Antibody variants against the UPF0179 protein Maeo_1037

The target is the UPF0179 protein Maeo_1037 from Methanococcus aeolicus, or possibly one domain of it. The site of interest spans a short helical stretch, the loop and strand that follow it, and nearby residues from later in the chain.

Target sequence: MDKRITLIGSKIAKTGNEFIYCGVLEECSECRFKKICHDGLIVGKRYRIVSVRSAKHPCIAYGDGVKVIEVEPSNNFTILIESKKALEGLTLSHSDIQCNNILCKYYNLCHSEGMPEKYKIMELHEKIKCPKGNSLIKATVSTIN

Starting antibody Fv: VH: QVQLQESGPGLVKPSQTLSLTCTVSGYSISSGYWWHWIRQHPGKGLEWIGSIFYEGDTWYNPSLKSLVTISADTSKNQFSLKLSSVTAADTAVYYCARDWEGDNPYYMDVWGQGTTVTVSS VL: DIQMTQSPSSVSASVGDRVTITCKASQGIRTWVAWYQQKPGKAPEPLIYEASTLQSGVPSRFSGSGSGTDFTLTISSLQPEDFATYYCQQANAFPPTFGQGTKLEIK

Co-folded model of the target and the binder:
Amino acid sequence: MDKRITLIGSKIAKTGNEFIYCGVLEECSECRFKKICHDGLIVGKRYRIVSVRSAKHPCIAYGDGVKVIEVEPSNNFTILIESKKALEGLTLSHSDIQCNNILCKYYNLCHSEGMPEKYKIMELHEKIKCPKGNSLIKATVSTIN
Amino acid sequence: QVQLQESGPGLVKPSQTLSLTCTVSGYSISSGYWWHWIRQHPGKGLEWIGSIFYEGDTWYNPSLKSLVTISADTSKNQFSLKLSSVTAADTAVYYCARDWEGDNPYYMDVWGQGTTVTVSS
Amino acid sequence: DIQMTQSPSSVSASVGDRVTITCKASQGIRTWVAWYQQKPGKAPEPLIYEASTLQSGVPSRFSGSGSGTDFTLTISSLQPEDFATYYCQQANAFPPTFGQGTKLEIK
Repeated sequence: MDKRITLIGSKIAKTGNEFIYCGVLEECSECRFKKICHDGLIVGKRYRIVSVRSAKHPCIAYGDGVKVIEVEPSNNFTILIESKKALEGLTLSHSDIQCNNILCKYYNLCHSEGMPEKYKIMELHEKIKCPKGNSLIKATVSTIN
Repeated sequence: QVQLQESGPGLVKPSQTLSLTCTVSGYSISSGYWWHWIRQHPGKGLEWIGSIFYEGDTWYNPSLKSLVTISADTSKNQFSLKLSSVTAADTAVYYCARDWEGDNPYYMDVWGQGTTVTVSS
Repeated sequence: DIQMTQSPSSVSASVGDRVTITCKASQGIRTWVAWYQQKPGKAPEPLIYEASTLQSGVPSRFSGSGSGTDFTLTISSLQPEDFATYYCQQANAFPPTFGQGTKLEIK
């Protein structure tokens, strides 16, 4: 129904992985796979990989080639939020965690790309010991526009 | 010493707006996180009405959401409750409360004394 | 909403008795439960947060335990000043909700 076929770099082509579709690259303009890679995907939207085919194909953008994947839209994010905001079912406007430590093992959870203006907390997980001393909790959130 | 004190009319007629103010002393509202309103019917349990977060955002009990407004006046160190279109079912003791200073929200560590509001013709 | 159901609704006990009050949540709430004591004519006061951590200044005869859906408050040796109504409250999910209360009467 909402599932689509596309291609993605072999190293990240794993079931359960998520990515944000960023659009067609200049390198892809004359690629024979352009239609399959890009048709039906919405720029800025997050997708989850639901299946992976094993065959690799060459790609100018991915040096280790690409694999065919089946994806579906994902409205859910796993992020870190301030513990003081952490109540399941609560709708929040945005996250203001200010940290530029790109070497932090939690960096991608604090700086999730494609973060919506508003989100609803669907499930709370474990508290995290932030190296900067922030009081943070891991959460699954859902976009609500 | 942090102290919270509710104030407002003790008697309100049906269909009118109940308006209460919580005055906070010994602590700045802007230094806290959540500021709550809770009520207790005679002989019944406690019901959370709503809260205002230090950034100004408000959240309300879904059972009351269209009738409730919570606001803050940081210059007076007060936050207020308005409950519109009241009925006899809104007769209760009304409390304001501060959220605790720990990590998780919604544990009320300091409560006001409570103020009784009666809705009667 | 998460329903919090307390048992018993009331209990009579003597000074020195061990008293146990239970609270059951309608779904899992981890350990995110608080307990409050309310004396007649007064506001509730915090006793315990996060199921088992005593609020500062609370006597050690009070203890809390539980996780998931089943929680208990225990008074190991009841004192005259402990007669009150006790409430549990979940802080896991919006909106926060309270149990209906347990009245503890001293014989």

Whether a substitution strengthens binding, weakens it or leaves it alone is judged here by computation, and the structures too are computed rather than measured. Numbering is sequential along each chain shown. Each variant is made from, and compared with, the parent, meaning the best design so far.

1. Problem: What does light-chain Ala91→Leu, in CDR-L3, do to the starting design? Solution: It is predicted to leave binding about the same. Leucine adds hydrophobic bulk, but neither version of the antibody can be placed reliably on the target, so there are no contacts to interpret. The starting design remains the parent.

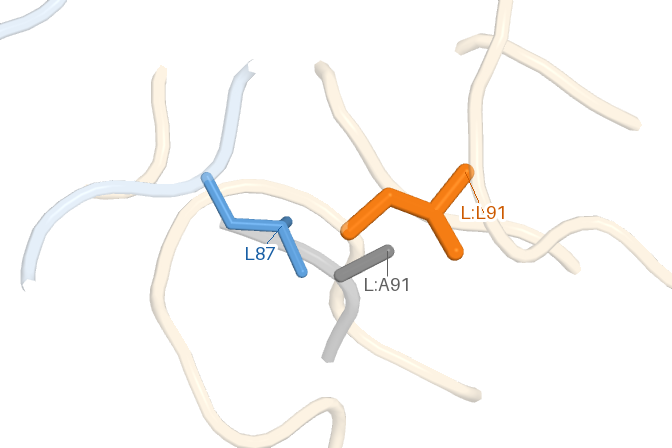
Light-chain Ala91→Leu is shown with the old side chain in gray, the new one in orange and target Leu87 in blue. Only one of the repeated predictions is pictured each time, with dashes for its possible hydrogen bonds; the discussion ignores those that don't recur across predictions.

2. Problem: How does heavy-chain Trp34→Asp, in CDR-H1, fare? Solution: The substitution is predicted to impair binding and is dropped. A large aromatic side chain gives way to a small, charged one. The binding geometry is uncertain both before and after, so contacts cannot explain the loss.

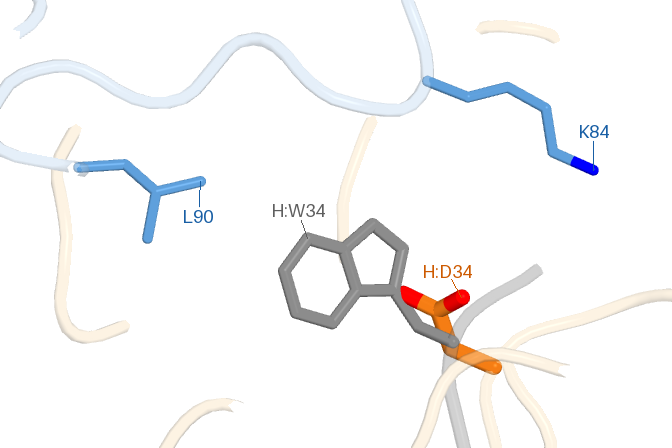
Heavy-chain Trp34→Asp is shown with target Lys84 and Leu90.

3. Problem: What follows from heavy-chain Trp34→Tyr, at the same position? Solution: Binding is predicted to improve greatly, and this variant becomes the parent. With tryptophan there is no dependable model of the complex, whereas tyrosine packs against target Lys85 and hydrogen-bonds to its backbone. A hydroxyl-tipped ring plausibly has the reach to meet that backbone while lying against the hydrocarbon part of the lysine.

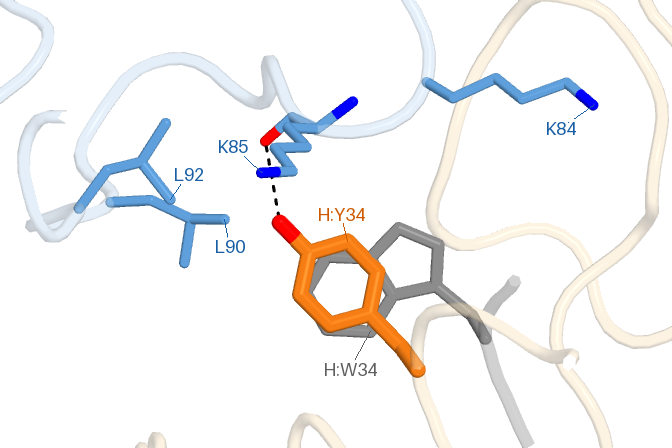
Heavy-chain Trp34→Tyr is shown with target Lys84, Lys85, Leu90 and Leu92.

4. Problem: What is the effect of heavy-chain Asn104→Tyr, in CDR-H3? Solution: It is predicted to impair binding, so the parent stands. Asparagine hydrogen-bonds to target Lys127, while tyrosine rests against it. Light-chain Arg30 gains a hydrogen bond to the backbone of target His125, but heavy-chain Tyr33 loses its hydrogen bond to target Glu82 and its packing against target Glu82 and Lys85. The bulky ring may shift the antibody at the expense of CDR-H1.

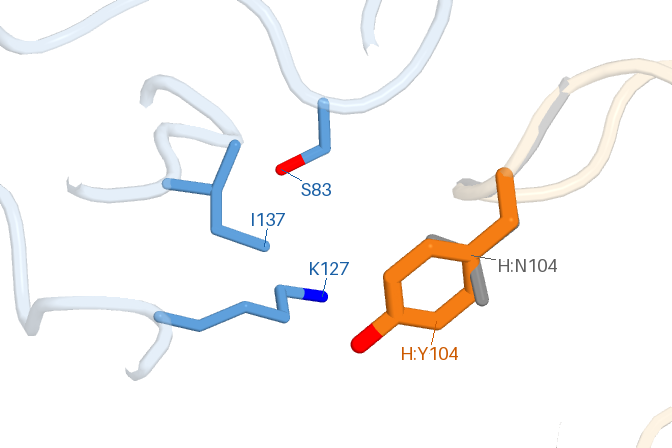
Heavy-chain Asn104→Tyr is shown with target Ser83, Lys127 and Ile137.

5. Problem: How does the design respond to light-chain Arg30→Asp, in CDR-L1? Solution: The prediction is severely impaired binding, and arginine stays. In the parent it forms a salt bridge with target Glu88 and a hydrogen bond to the backbone of target Leu124. With aspartate, the antibody has no well-defined position on the target. A short acid probably cannot reach that backbone and may repel the glutamate.

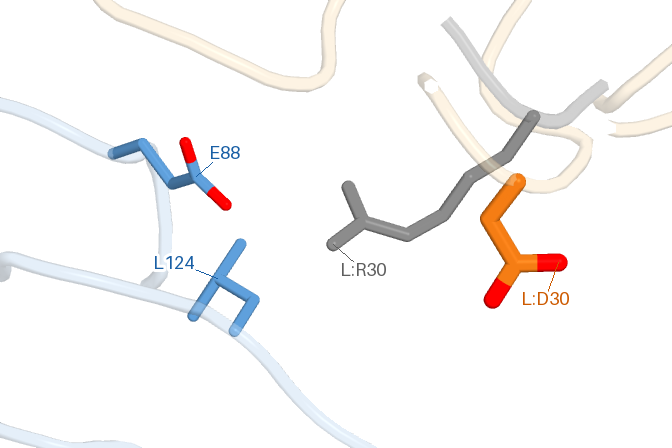
Light-chain Arg30→Asp is shown with target Glu88 and Leu124.

6. Problem: What happens with heavy-chain Asn104→His, in CDR-H3? Solution: This substitution is predicted to improve binding and is carried forward. The asparagine's hydrogen bond to target Lys127 disappears, and histidine only grazes target Ser83, so the contacts do not explain the gain. That hydrogen bond does appear dispensable, which suggests that tyrosine's problem here lies more in its size.

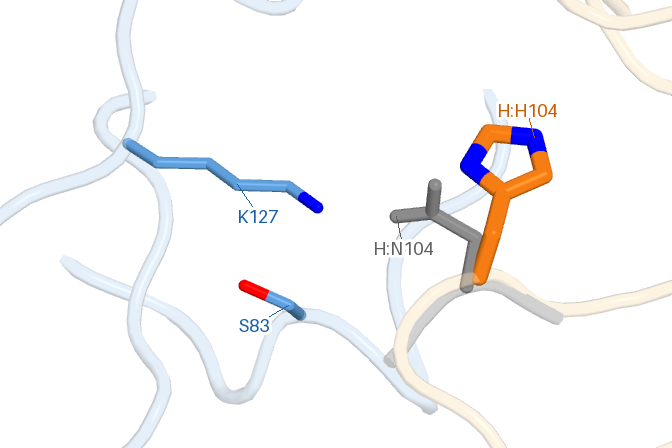
Heavy-chain Asn104→His is shown with target Ser83 and Lys127.

7. Problem: What does heavy-chain Pro105→Ser do, one residue along CDR-H3? Solution: It is predicted to impair binding sharply and is not kept. Proline nestles against target Lys84, Lys85, Ala86 and Leu87, where the helix runs into the loop, while the serine variant cannot be positioned with confidence. Serine is more flexible and more polar, so it may sacrifice both the shape of CDR-H3 and a nonpolar packing surface.

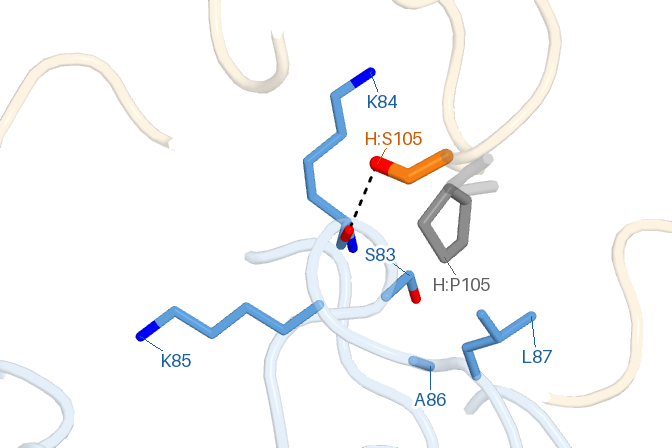
Heavy-chain Pro105→Ser is shown with target Ser83 through Leu87.

8. Problem: How does heavy-chain Pro105→Glu compare with the parent? Solution: A large impairment of binding is predicted, and proline remains. Its packing along target Lys84 through Leu87 gives way to an uncertain complex. An acid could in principle pair with those lysines, but the serine and glutamate results together suggest that the compact, rigid ring matters more than a polar partner.

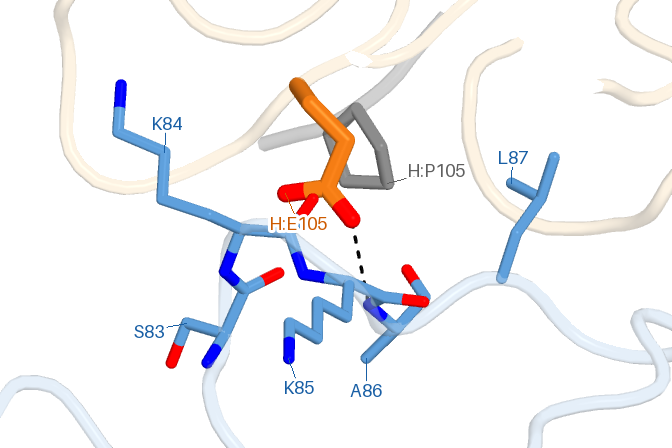
Heavy-chain Pro105→Glu is shown with target Ser83 through Leu87.

9. Problem: What comes of heavy-chain Tyr106→Ile, also in CDR-H3? Solution: Isoleucine is predicted to impair binding, so tyrosine is retained. The ring lies against target Leu87 and Leu90, whereas isoleucine reaches only Leu87. Heavy-chain Trp59 picks up packing with target Lys85 and Leu87, and the backbone of heavy-chain Gly102 hydrogen-bonds to target Lys84, but heavy-chain Tyr33 and Tyr34 both let go of target Lys85. Hydrophobicity alone seems insufficient without the span to cover both leucines.

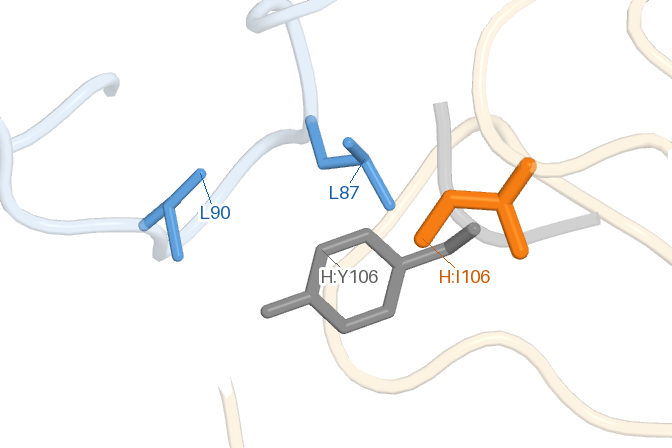
Heavy-chain Tyr106→Ile is shown with target Leu87 and Leu90.

10. Problem: How does light-chain Asn92→Arg, in CDR-L3, fare? Solution: Predicted binding improves, making this variant the parent. Asparagine merely brushes target Leu87 and Glu88, while arginine forms a salt bridge with Glu88. Light-chain Arg30 also gains a hydrogen bond to the backbone of target His125, although light-chain Phe94 loses its packing against target Leu87. Pairing a long, positive side chain with the acidic loop residue is the likely benefit.

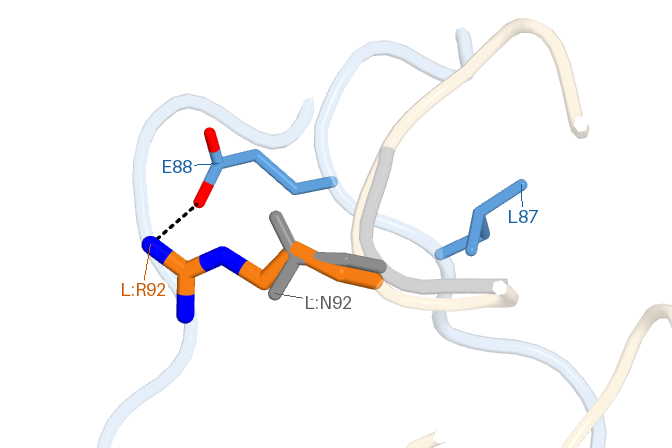
Light-chain Asn92→Arg is shown with target Leu87 and Glu88.

11. Problem: What is the effect of heavy-chain Asp57→Asn, in CDR-H2? Solution: Binding is predicted to be essentially unchanged, and the parent keeps aspartate. Both side chains hydrogen-bond to target Ser93. They are similar in shape and each can accept a hydrogen bond from a hydroxyl, so the charge appears unnecessary.

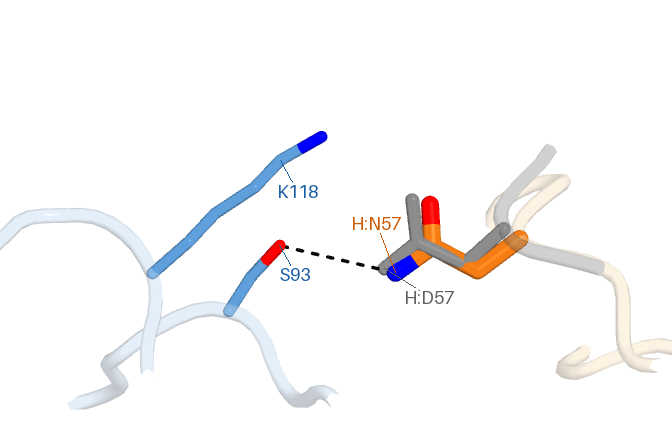
Heavy-chain Asp57→Asn is shown with target Ser93 and Lys118.

12. Problem: What follows from light-chain Arg92→Ile, in CDR-L3? Solution: The substitution is predicted to impair binding and is set aside. The salt bridge with target Glu88 is replaced by a hydrogen bond between the two residues' backbones. Elsewhere, light-chain Glu50 gains a salt bridge with target Lys127, and heavy-chain Pro105 loses contact with target Lys85. Neutral asparagine and isoleucine both trail arginine, which supports a role for its charge.

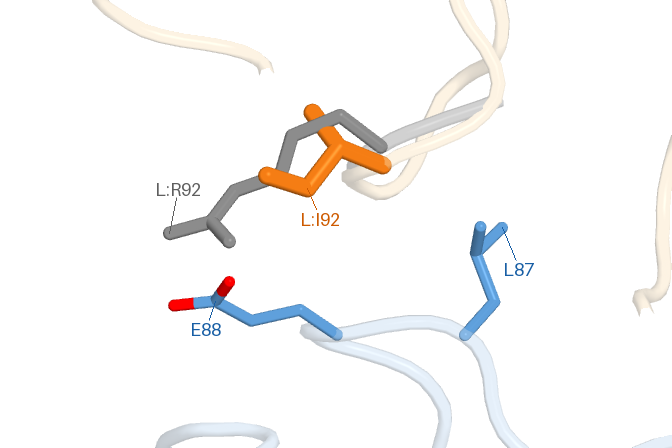
Light-chain Arg92→Ile is shown with target Leu87 and Glu88.

13. Problem: What happens with heavy-chain Tyr34→His, in CDR-H1? Solution: Histidine is predicted to impair binding greatly, so tyrosine stays. Tyrosine hydrogen-bonds to the backbone of target Lys85 and packs against Lys85 and Leu90. Histidine bonds to the backbone of target Lys84 instead, without that packing. Heavy-chain Phe53 and Glu55 now engage target Lys85, and heavy-chain Trp59 meets target Leu92, but heavy-chain Tyr33 and Pro105 lose target Lys85, and heavy-chain Asp57 loses target Ser93. The shorter ring may draw the interface into a less favorable register.

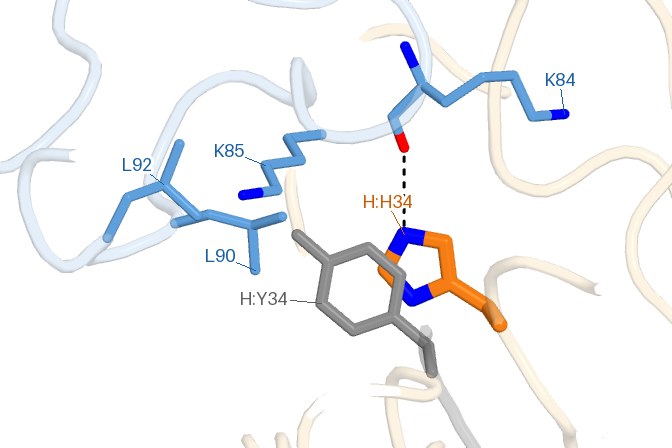
Heavy-chain Tyr34→His is shown with target Lys84, Lys85, Leu90 and Leu92.

14. Problem: How does the design respond to heavy-chain Gly102→Glu, in CDR-H3? Solution: Impaired binding is predicted, and glycine is kept. Either residue makes only glancing contact with target Lys84, and light-chain Glu50 even gains a salt bridge with target Lys127, so the contacts leave the loss unexplained. Glycine may allow a loop conformation that glutamate disfavors.

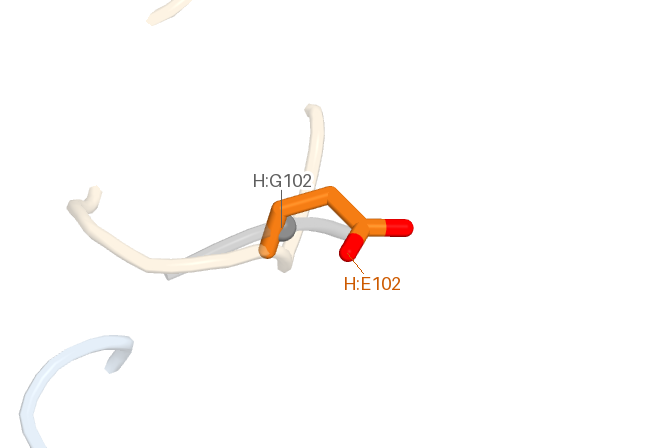
Heavy-chain Gly102→Glu is shown with no target residue close enough to be drawn.

The best design overall is variant 10, carrying heavy-chain Trp34→Tyr / heavy-chain Asn104→His / light-chain Asn92→Arg. It is predicted to bind far better than the start, with moderate confidence in the modelled interface.

Final sequence: VH: QVQLQESGPGLVKPSQTLSLTCTVSGYSISSGYYWHWIRQHPGKGLEWIGSIFYEGDTWYNPSLKSLVTISADTSKNQFSLKLSSVTAADTAVYYCARDWEGDHPYYMDVWGQGTTVTVSS VL: DIQMTQSPSSVSASVGDRVTITCKASQGIRTWVAWYQQKPGKAPEPLIYEASTLQSGVPSRFSGSGSGTDFTLTISSLQPEDFATYYCQQARAFPPTFGQGTKLEIK

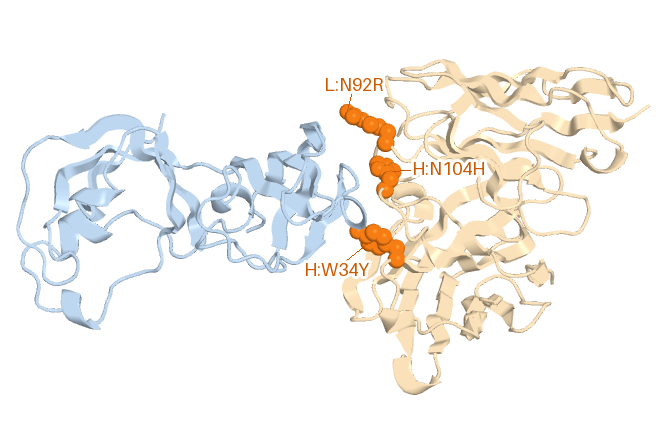
The whole final complex shows the target in pale blue and the antibody in pale orange, with side chains that differ from the start as orange spheres.

What, then, does this target want from a binder? Along target Lys84 through Leu90, the predictions favor closely fitting rings: heavy-chain Tyr34 reaching the Lys85 backbone, heavy-chain Pro105 against the end of the helix, and heavy-chain Tyr106 across Leu87 and Leu90. Around target Glu88 they favor long, positive side chains, with light-chain Arg92 making the final salt bridge and light-chain Arg30 bonding to the backbone of target Leu124 and His125. Histidine is preferred at heavy-chain position 104 and glycine at 102, for unclear reasons, while heavy-chain position 57 accepts aspartate or asparagine. Heavy-chain Tyr33, Trp59 and Asp103 and light-chain Trp32 and Phe94 also make modelled contacts, though no variant tests them.

The predictions disfavor acids at light-chain position 30 and heavy-chain positions 34, 102 and 105, and isoleucine in place of heavy-chain Tyr106 or light-chain Arg92. In the heavy chain, they also weigh against serine at 105, tyrosine at 104, and treating tryptophan or histidine as a stand-in for tyrosine at 34.